# Designing a minibinder against an archaeal HAD family hydrolase

The target is a HAD family hydrolase from a Micrarchaeota archaeon.

Target sequence: MVTMLFIFDFDSTLVNLDIPWGEVRKEIIAYGESEGFDIDPENHLVTISNHISDTPERKAEVDRIFRKYEKKAVEEGKFTVYAPTVPILSTLRNMGHKVAIASNNTEHTIKEILEAGEIPADAIRGRTSVERPKPFGDMINSLMEEFSSPKGETFMIGDNFWDEGAGAAAGIKTFIIKPGTLDISLFEGIL

Starting binder: LEVDEEYLEQLLDMFQNTLKKGYEISEIAEEIFAVFIYKTGDKEEIKEASEAFEKYLEKKGLKEESKELKKHFKKALKNWDKYYKKYGEALNQ

The two are predicted to dock like this:
Amino acid sequence: MVTMLFIFDFDSTLVNLDIPWGEVRKEIIAYGESEGFDIDPENHLVTISNHISDTPERKAEVDRIFRKYEKKAVEEGKFTVYAPTVPILSTLRNMGHKVAIASNNTEHTIKEILEAGEIPADAIRGRTSVERPKPFGDMINSLMEEFSSPKGETFMIGDNFWDEGAGAAAGIKTFIIKPGTLDISLFEGIL
Amino acid sequence: LEVDEEYLEQLLDMFQNTLKKGYEISEIAEEIFAVFIYKTGDKEEIKEASEAFEKYLEKKGLKEESKELKKHFKKALKNWDKYYKKYGEALNQ
């Protein structure tokens, strides 16, 4: 039996996390402008955040802003675990496979929610874990290195282009699902 | 890069879901372009894939979205060296 590595996006894939993204966006834009960036106000938060995170110091501030709002949401109980999450991740682990998370949320927030929801995972990577968050492949490459998992036995699961991009950048197959629709049948061709 | 109907439907699903999350079509266009660069790195194949997706959107009744997406894909292809430099590093890993 070949041990595989299954890498999951977090928000919209395993959990629903209710972050006030409009407030995060306003603060990220304000920070970027204070640092001298010209910011296109029509760009999405992920695009803007990656653009202004061009030094370790600026990335650290961007990460702090994300964590501030994530922390508040967790403290207020603004998250839910999708019903299939724990059973499916447990099934994969019981088969001898590794289960990891690659998310543009902060690592601390991911850990808090994993603990609260008793969600089984073998490793995590958040935006704070890497120099370049998704759509770059840094999180996935780091996880493949940790588990010595070859590209042919490593899979990304997510719901959007940033997940597809990260998987493609790392040279692995990505399964795209609709939010909250994770199902074990997705993997029948490879299990 | 193979752009069959199965993949076109997957692209459409991601496109519509990403629009619902509040992303602008310009952002989605750049990300699709990045995905295509990661998958092939060949400018002509990307042009063909982009045109195939534009036609698929029109077939599905999303003509205004296709028109706007086409505008951004044309701009990205005109600035190919910039985008290939930004995203193409992954092809050598």
């Amino acid at each position: 039996m070949v041990t595989m590595l299954f890498i999951f996006d977090f928000d919209s894939t395993l959990v629903n996390l209710d972050i006030p993204w409009g407030e995060v966006r306003k603060e990220i834009i304000a920070y970027g402008e204070s640092e001298g960036f010209d910011i296109d106000p029509e760009n999405h938060l992920v695009t803007i955040s990656n653009h202004i995170s061009d030094t370790p110091e600026r990335k650290a501030e961007v990460d702090r802003i994300f964590r501030k709002y994530e922390k508040k949401a967790v403290e207020e109980g603004k998250f839910t675990v999708y019903a299939p999450t724990v059973p499916i991740l447990s099934t994969l682990r019981n088969m001898g496979h590794k289960v990891a998370i690659a998310s543009n949320n902060t690592e601390h927030t991911i850990k808090e929610i994993l603990e609260a929801g008793e969600i089984p995972a073998d490793a995590i990577r958040g935006r704070t874990s890497v120099e370049r968050p998704k759509p770059f492949g840094d999180m996935i490459n780091s996880l493949m290195e940790e588990f010595s998992s070859p590209k042919g036995e490593t899979f990304m699961i997510g719901d959007n282009f940033w997940d597809e991009g990260a998987g493609a950048a790392a040279g692995i197959k990505t399964f795209i699902i609709k939010p909250g629709t994770l199902d074990i049948s997705l993997f029948e061709g490879i299990l | 890069l193979e752009v069959d109907e199965e993949y076109l439907e997957q692209l459409l699903d991601m496109f519509q879901n990403t629009l619902k999350k509040g992303y602008e079509i310009s952002e989605i266009a750049e990300e699709i372009f990045a995905v295509f660069i990661y998958k092939t790195g060949d400018k002509e194949e990307i042009k063909e894939a982009s045109e195939a997706f534009e036609k698929y959107l029109e077939k599905k009744g999303l003509k205004e979205e296709s028109k706007e997406l086409k505008k951004h894909f044309k701009k990205a292809l005109k600035n190919w060296d910039k985008y290939y430099k930004k995203y193409g590093e992954a092809l050598n890993q």

All structures and binding outcomes here come from a prediction model, not from measurement.

## Helices 1 and 2 and the loop between them

What happens if the binder takes Glu24→Asp and Ile28→Ser? Its Glu24 sits in a loop near the like-charged target Glu42, while Ile28, in helix 2, rests on target Phe161. The variant is predicted to bind far more weakly, with no reliable placement on the target. Aspartate keeps the negative charge and serine gives up hydrophobic bulk, so either could contribute.

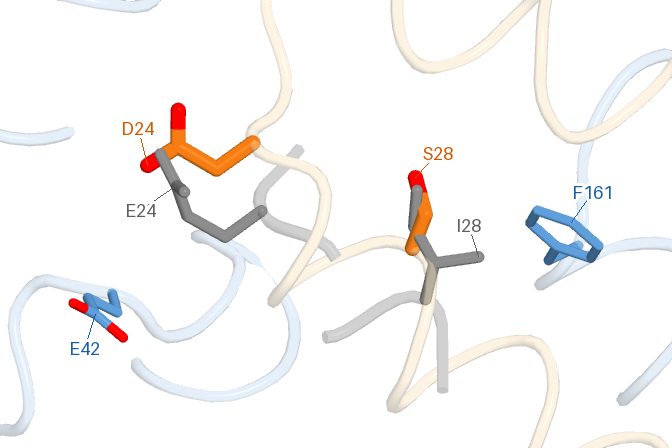
Ile28→Ser and Glu24→Asp near target Glu42 and Phe161, with old side chains gray, new ones orange and target residues blue. In every panel, a dashed line is a polar contact in that particular model; the discussion ignores those that don't recur across predictions.

Can helix 1 take two hydrophobic mutations, Asn17→Val and Lys21→Leu? Asn17 grazes target Lys178 and Pro179, and Lys21 forms a salt bridge with target Asp159. The calculation strongly disfavors the pair and finds no convincing complex. Leucine cannot make that salt bridge, a plausible cost, although valine may share the blame.

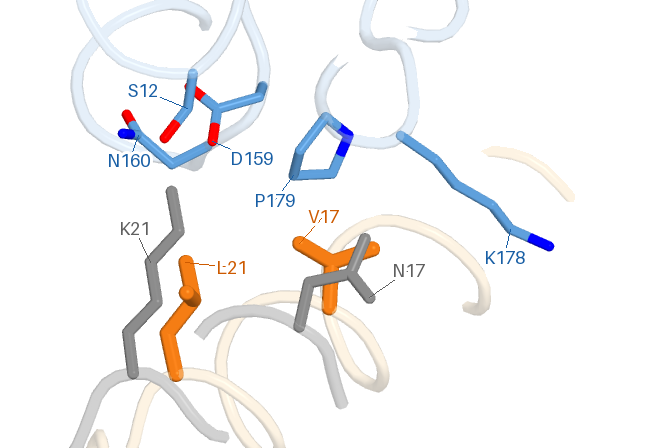
Lys21→Leu and Asn17→Val near target Asp159, Lys178 and Pro179.

What about Gln10→Gly, Glu24→Asp and Glu31→Tyr together? Gln10 lies against target Ile176, Glu24 near target Glu42, and Glu31 against target Pro135, Phe161 and Trp162. Predicted binding is much weaker, and the binder's position becomes uncertain. Glycine may loosen helix 1, or tyrosine may crowd the target's rings.

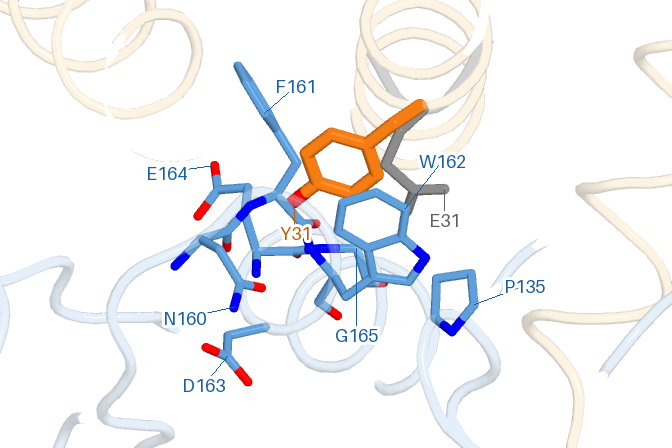
Glu31→Tyr, with the variant laid onto the parent's pose, near target Pro135, Phe161 and Trp162.

## The edges of the interface

How does the binder respond to Tyr23→Ser and Glu89→Trp? The loop's Tyr23 leans on target His44 and Trp162, and Glu89, in helix 4, pairs with target Arg132. This round is heavily disfavored, yielding no trustworthy binding arrangement. Giving up both an aromatic contact and a charge pair probably costs too much.

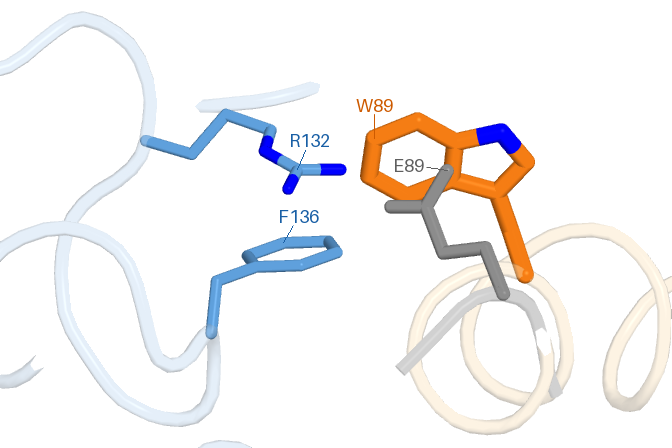
Glu89→Trp near target Arg132 and Phe136.

Suppose Glu24→Asp comes with Glu27→Pro: what then? Glu24 neighbors target Glu42, while Glu27, early in helix 2, touches target Asn43 and His44 and hydrogen-bonds to target Thr47 and the His44 backbone. Much weaker binding is predicted, without a settled pose. Proline lacks the polar side chain for those bonds, though Asp24 has never been tried alone and remains a suspect.

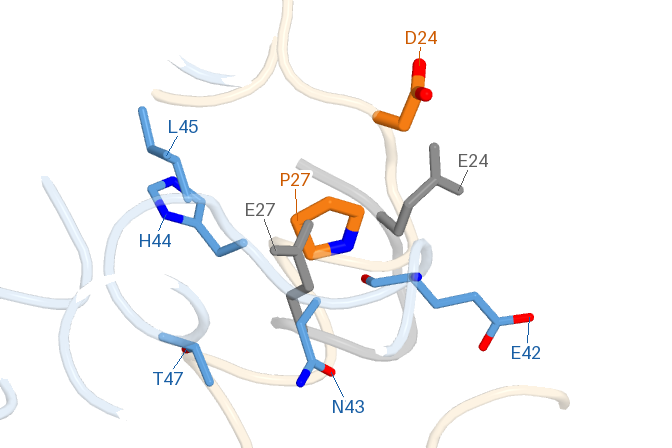
Glu27→Pro and Glu24→Asp near target Glu42, Asn43, His44 and Thr47.

## Along helix 2 and its neighbors

What do Glu27→Gln, Glu31→Lys and Lys39→Tyr do to helix 2? Glu27 bonds to target His44 and Thr47, Glu31 meets target Pro135, Phe161 and Trp162, and Lys39 forms a salt bridge with target Glu164. The calculation comes down firmly against them and cannot place the binder with confidence. Losing the bridge, or putting a positive charge among those rings, might explain it.

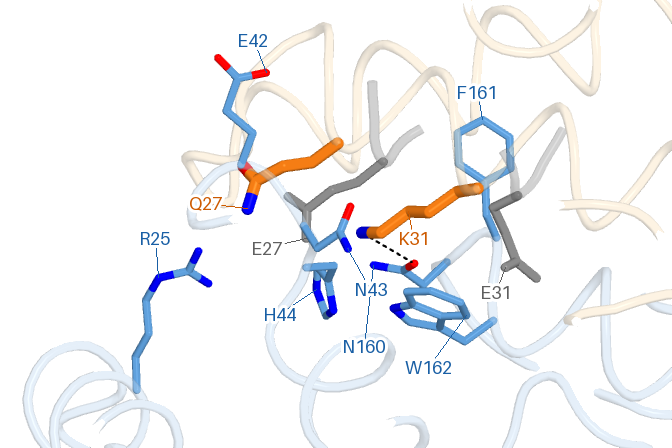
Glu31→Lys and Glu27→Gln near target His44, Phe161 and Trp162.

Does it matter where the acids sit? Gln10→Glu adds one beside target Ile176, Glu27→Gln removes one at target His44 and Thr47, and Glu89→Asn removes the partner of target Arg132. The variant is predicted to bind far more weakly, and no dependable complex emerges. The forfeited salt bridge is one possible cause among several.

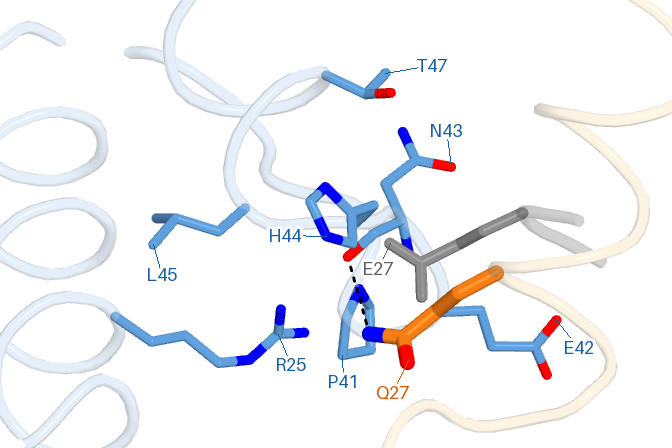
Glu27→Gln near target Arg25, His44 and Thr47.

What follows from Met14→Arg, Tyr38→Leu and Ser50→Ala? Met14, in helix 1, touches target Asn160, Phe161, Glu164 and Ile176; Tyr38 covers target Gly165, Ala168 and Ala169; Ser50, in helix 3, has no steady partner. Predicted binding is about unchanged, so the parent sequence stays. Arg14 keeps much of the packing and forms a salt bridge with target Glu164, Leu38 trades target Ala168 for Pro135, and Ala50 remains uninvolved. Binder Thr18 and Tyr23 leave target Trp162, so gains and losses may cancel.

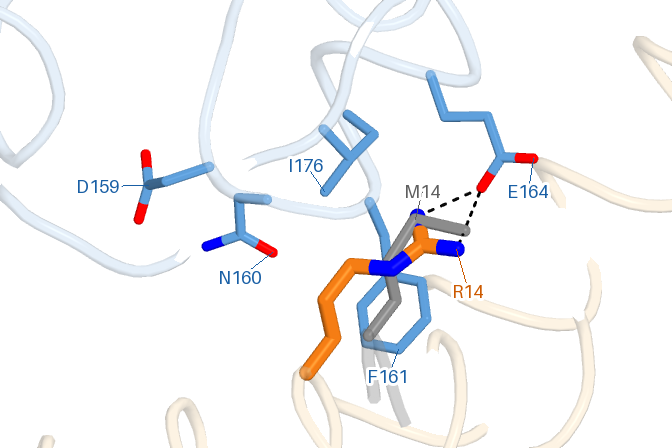
Met14→Arg near target Asn160, Phe161, Glu164 and Ile176.

How do the conservative mutations Glu27→Gln, Ile28→Val and Glu31→Gln fare? The original residues meet, respectively, the target's His44 region, its Phe161, and its Pro135, Phe161 and Trp162. The calculation disfavors the trio. Gln27 makes backbone hydrogen bonds to target Glu42 and His44 but gives up Thr47, which now bonds to Gln31, as does target Trp162. Val28 touches both target Phe161 and Trp162, while binder Tyr23 loses the latter. These rearranged contacts do not clearly explain the decline.

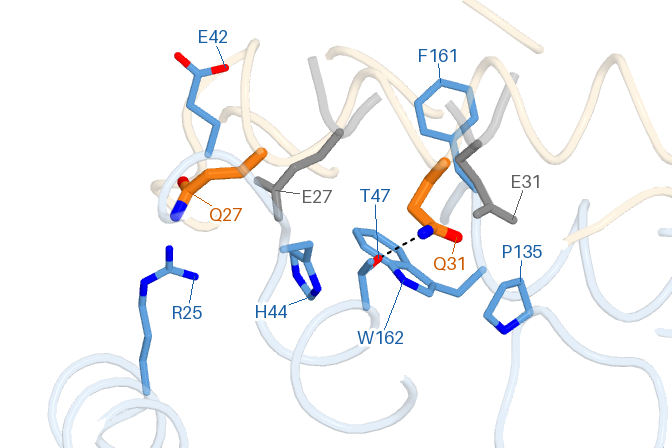
Glu27→Gln and Glu31→Gln near target His44, Thr47, Phe161 and Trp162.

And if Glu31→Gln is paired with Lys86→Glu? Glu31 lies against target Pro135, Phe161 and Trp162, whereas Lys86, in helix 4, only brushes target Phe136. This variant is predicted to bind more tightly and becomes the parent sequence. Gln31 hydrogen-bonds to target His44 while retaining Phe161 and Trp162, and Glu86 settles against target Phe136. Binder Thr18, Ser26 and Tyr83 also gain hydrogen bonds. A neutral side chain may suit the aromatic patch, but Gln31 was also in the previous round, so it is no guarantee.

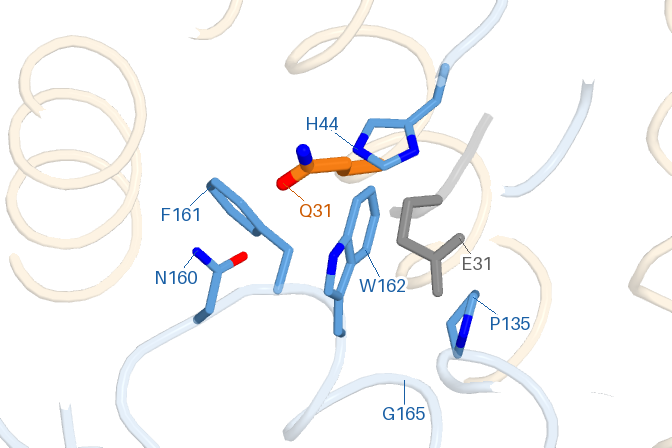
Glu31→Gln near target His44, Phe161 and Trp162.

## Around target Phe161 and Glu164

What comes of Asp13→Glu and Met14→Leu in helix 1? In the new parent sequence, Asp13 skims target Lys178, and Met14 contacts target Asn160, Phe161 and Ile176. The prediction is for far weaker binding. Glu13 remains peripheral and Leu14 keeps methionine's neighbors, adding target Glu164. However, binder Gln10 leaves target Ile176, and Gln31 and Tyr83 lose their hydrogen bonds to target His44 and Asn43. Branched leucine may shift the helix, though the contacts hardly account for so large a drop.

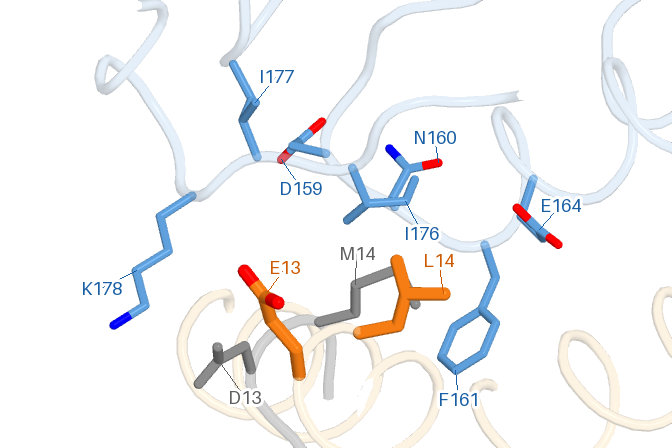
Met14→Leu and Asp13→Glu near target Phe161, Glu164, Ile176 and Lys178.

What if methionine and glutamine trade places, through Met14→Gln and Gln31→Met? Met14 sits by target Asn160, Phe161 and Ile176; Gln31 bonds to target His44 and touches Phe161 and Trp162. The calculation strongly favors the exchange, and both mutations are carried forward. Gln14 keeps the packing and hydrogen-bonds to target Glu164 and the Asn160 backbone. Met31 nestles among target His44, Pro135, Phe161 and Trp162. Each residue seems better matched to its surroundings, a hydrogen donor beside an acid and a flexible hydrophobe among rings, though their shares cannot be separated.

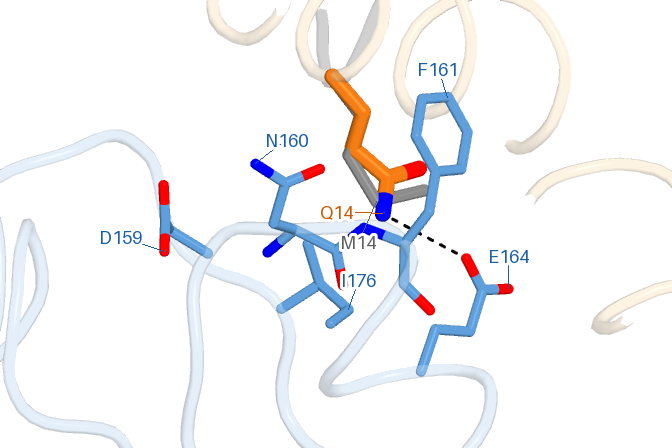
Met14→Gln near target Asn160, Phe161, Glu164 and Ile176.

Where do Gln10→Ser, Gln14→Arg and Ile32→Pro lead? Both glutamines hydrogen-bond to target Glu164 and touch Ile176, while Ile32, in helix 2, rests on target Phe161. Tighter binding is predicted, making this the parent sequence. Ser10 makes only glancing contact with target Ile176, Arg14 forms a salt bridge with target Glu164, and Pro32 stays on target Phe161. Binder Lys21 gains target Asp11 and Asn16 as partners. The charge pair may help, but Arg14 earlier brought no net gain in other company, and the contacts do not explain why a helix-straining proline is tolerated.

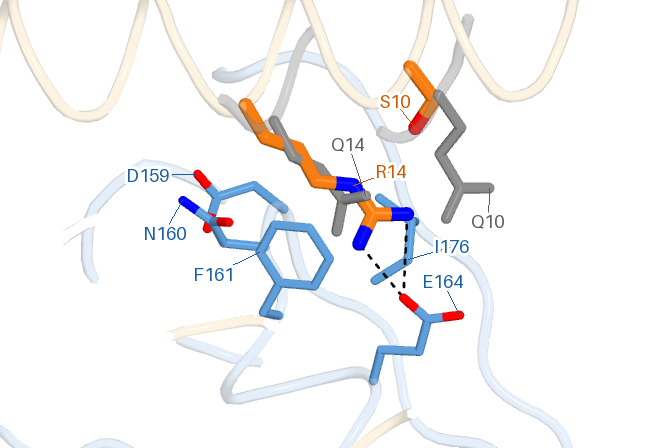
Gln14→Arg and Gln10→Ser near target Asn160, Phe161, Glu164 and Ile176.

How does this region take Leu11→Lys and Val35→Ile? Both original residues press on target Phe161, and Val35 also meets target Glu164. The pair is sharply disfavored, leaving the binding geometry unresolved. Lysine may bring charge into a hydrophobic cluster, or isoleucine's extra carbon may overfill it.

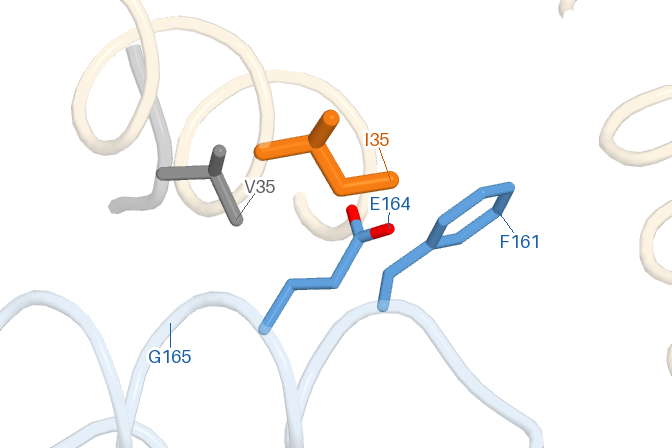
Val35→Ile near target Phe161, Glu164 and Gly165.

## Target Glu42, Phe136 and the core

What is the effect of introducing rings through Ser26→His and Glu86→Phe? Ser26, at the start of helix 2, hydrogen-bonds to the backbone of target Glu42, and Glu86 lies on target Phe136. The variant is predicted to bind much more weakly. His26 loses the bond and scarcely reaches target Pro41 and Glu42, while Phe86 turns to target Thr47 and Asn50. Binder Lys21 also loses hydrogen bonds to target Asn16 and Leu17, suggesting that the added bulk displaces the binder.

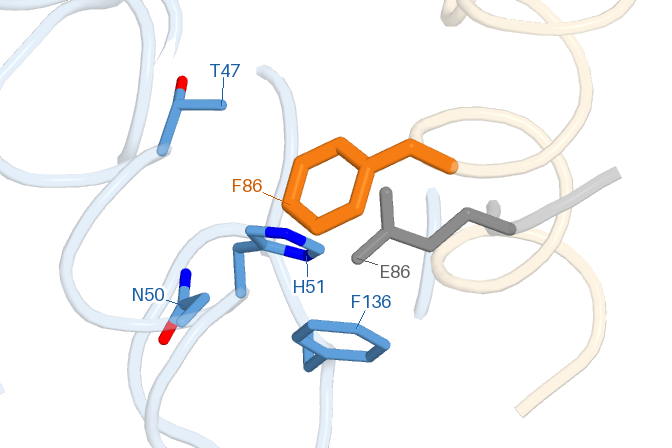
Glu86→Phe near target Thr47, Asn50, His51 and Phe136.

What do Arg14→Tyr, Ser26→Ala and Ala90→Leu bring? Arg14 pairs with target Glu164, Ser26 bonds to the target's Glu42 backbone, and Ala90, in helix 4, touches target Phe136. The calculation strongly disfavors them and offers no credible pose. The salt bridge and serine's hydroxyl disappear together, and leucine may be too large for its place.

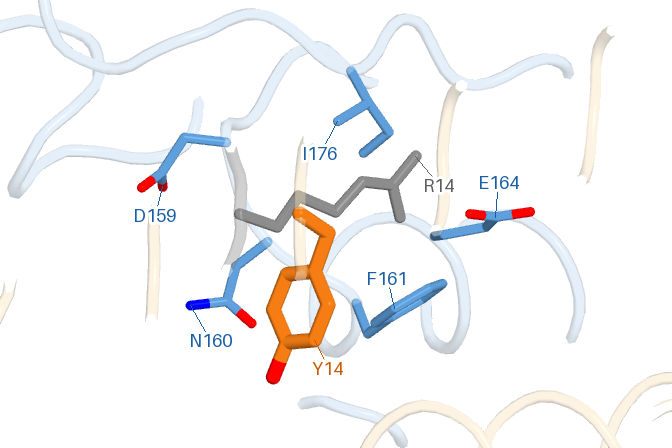
Arg14→Tyr near target Asn160, Phe161, Glu164 and Ile176.

## What the target wants

The best design overall carries Gln10→Ser, Met14→Arg, Glu31→Met, Ile32→Pro and Lys86→Glu. It is predicted to bind far more tightly than the starting binder, with a confidently modelled interface.

Final binder: LEVDEEYLESLLDRFQNTLKKGYEISEIAEMPFAVFIYKTGDKEEIKEASEAFEKYLEKKGLKEESKELKKHFKKALKNWDKYYKEYGEALNQ

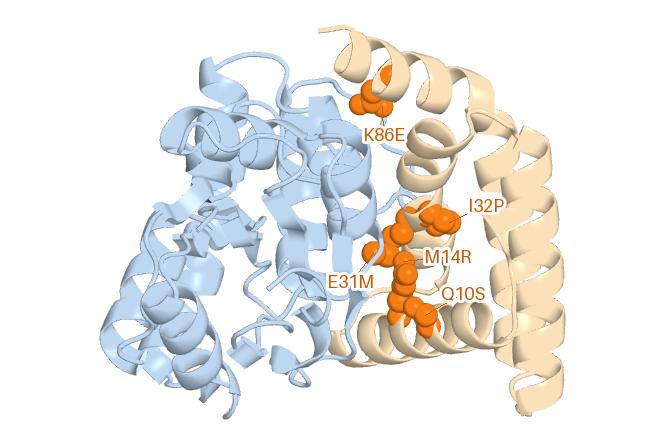
The final complex, with the target pale blue, the binder pale orange and side chains that differ from the start as orange spheres.

Every round combines mutations, so preferences at single positions are inferences. At the center, the predictions favor nonpolar cover for target Phe161, supplied by binder Leu11, Met31, Pro32 and Val35, with flexible Met31 also reaching target His44 and Trp162. At binder position 14 they favor a long hydrogen donor, arginine or glutamine, that lies along target Phe161 and reaches Glu164. Binder Lys39 pairs with that same acid, and Tyr38 covers target Gly165, Ala168 and Ala169.

Around the rim, they favor keeping binder Lys21 near target Asp11, aromatic Tyr23 on target His44, small polar Ser26 at the target's Glu42 backbone, and acidic Glu27 by target Arg25. Binder Glu86, Tyr87 and Ala90 meet target Phe136.

The disfavored combinations suggest avoiding lysine beside target Phe161, leucine or tyrosine at binder position 14, tyrosine at 31, added bulk at 26, 86 or 90, and mutations that remove existing salt bridges.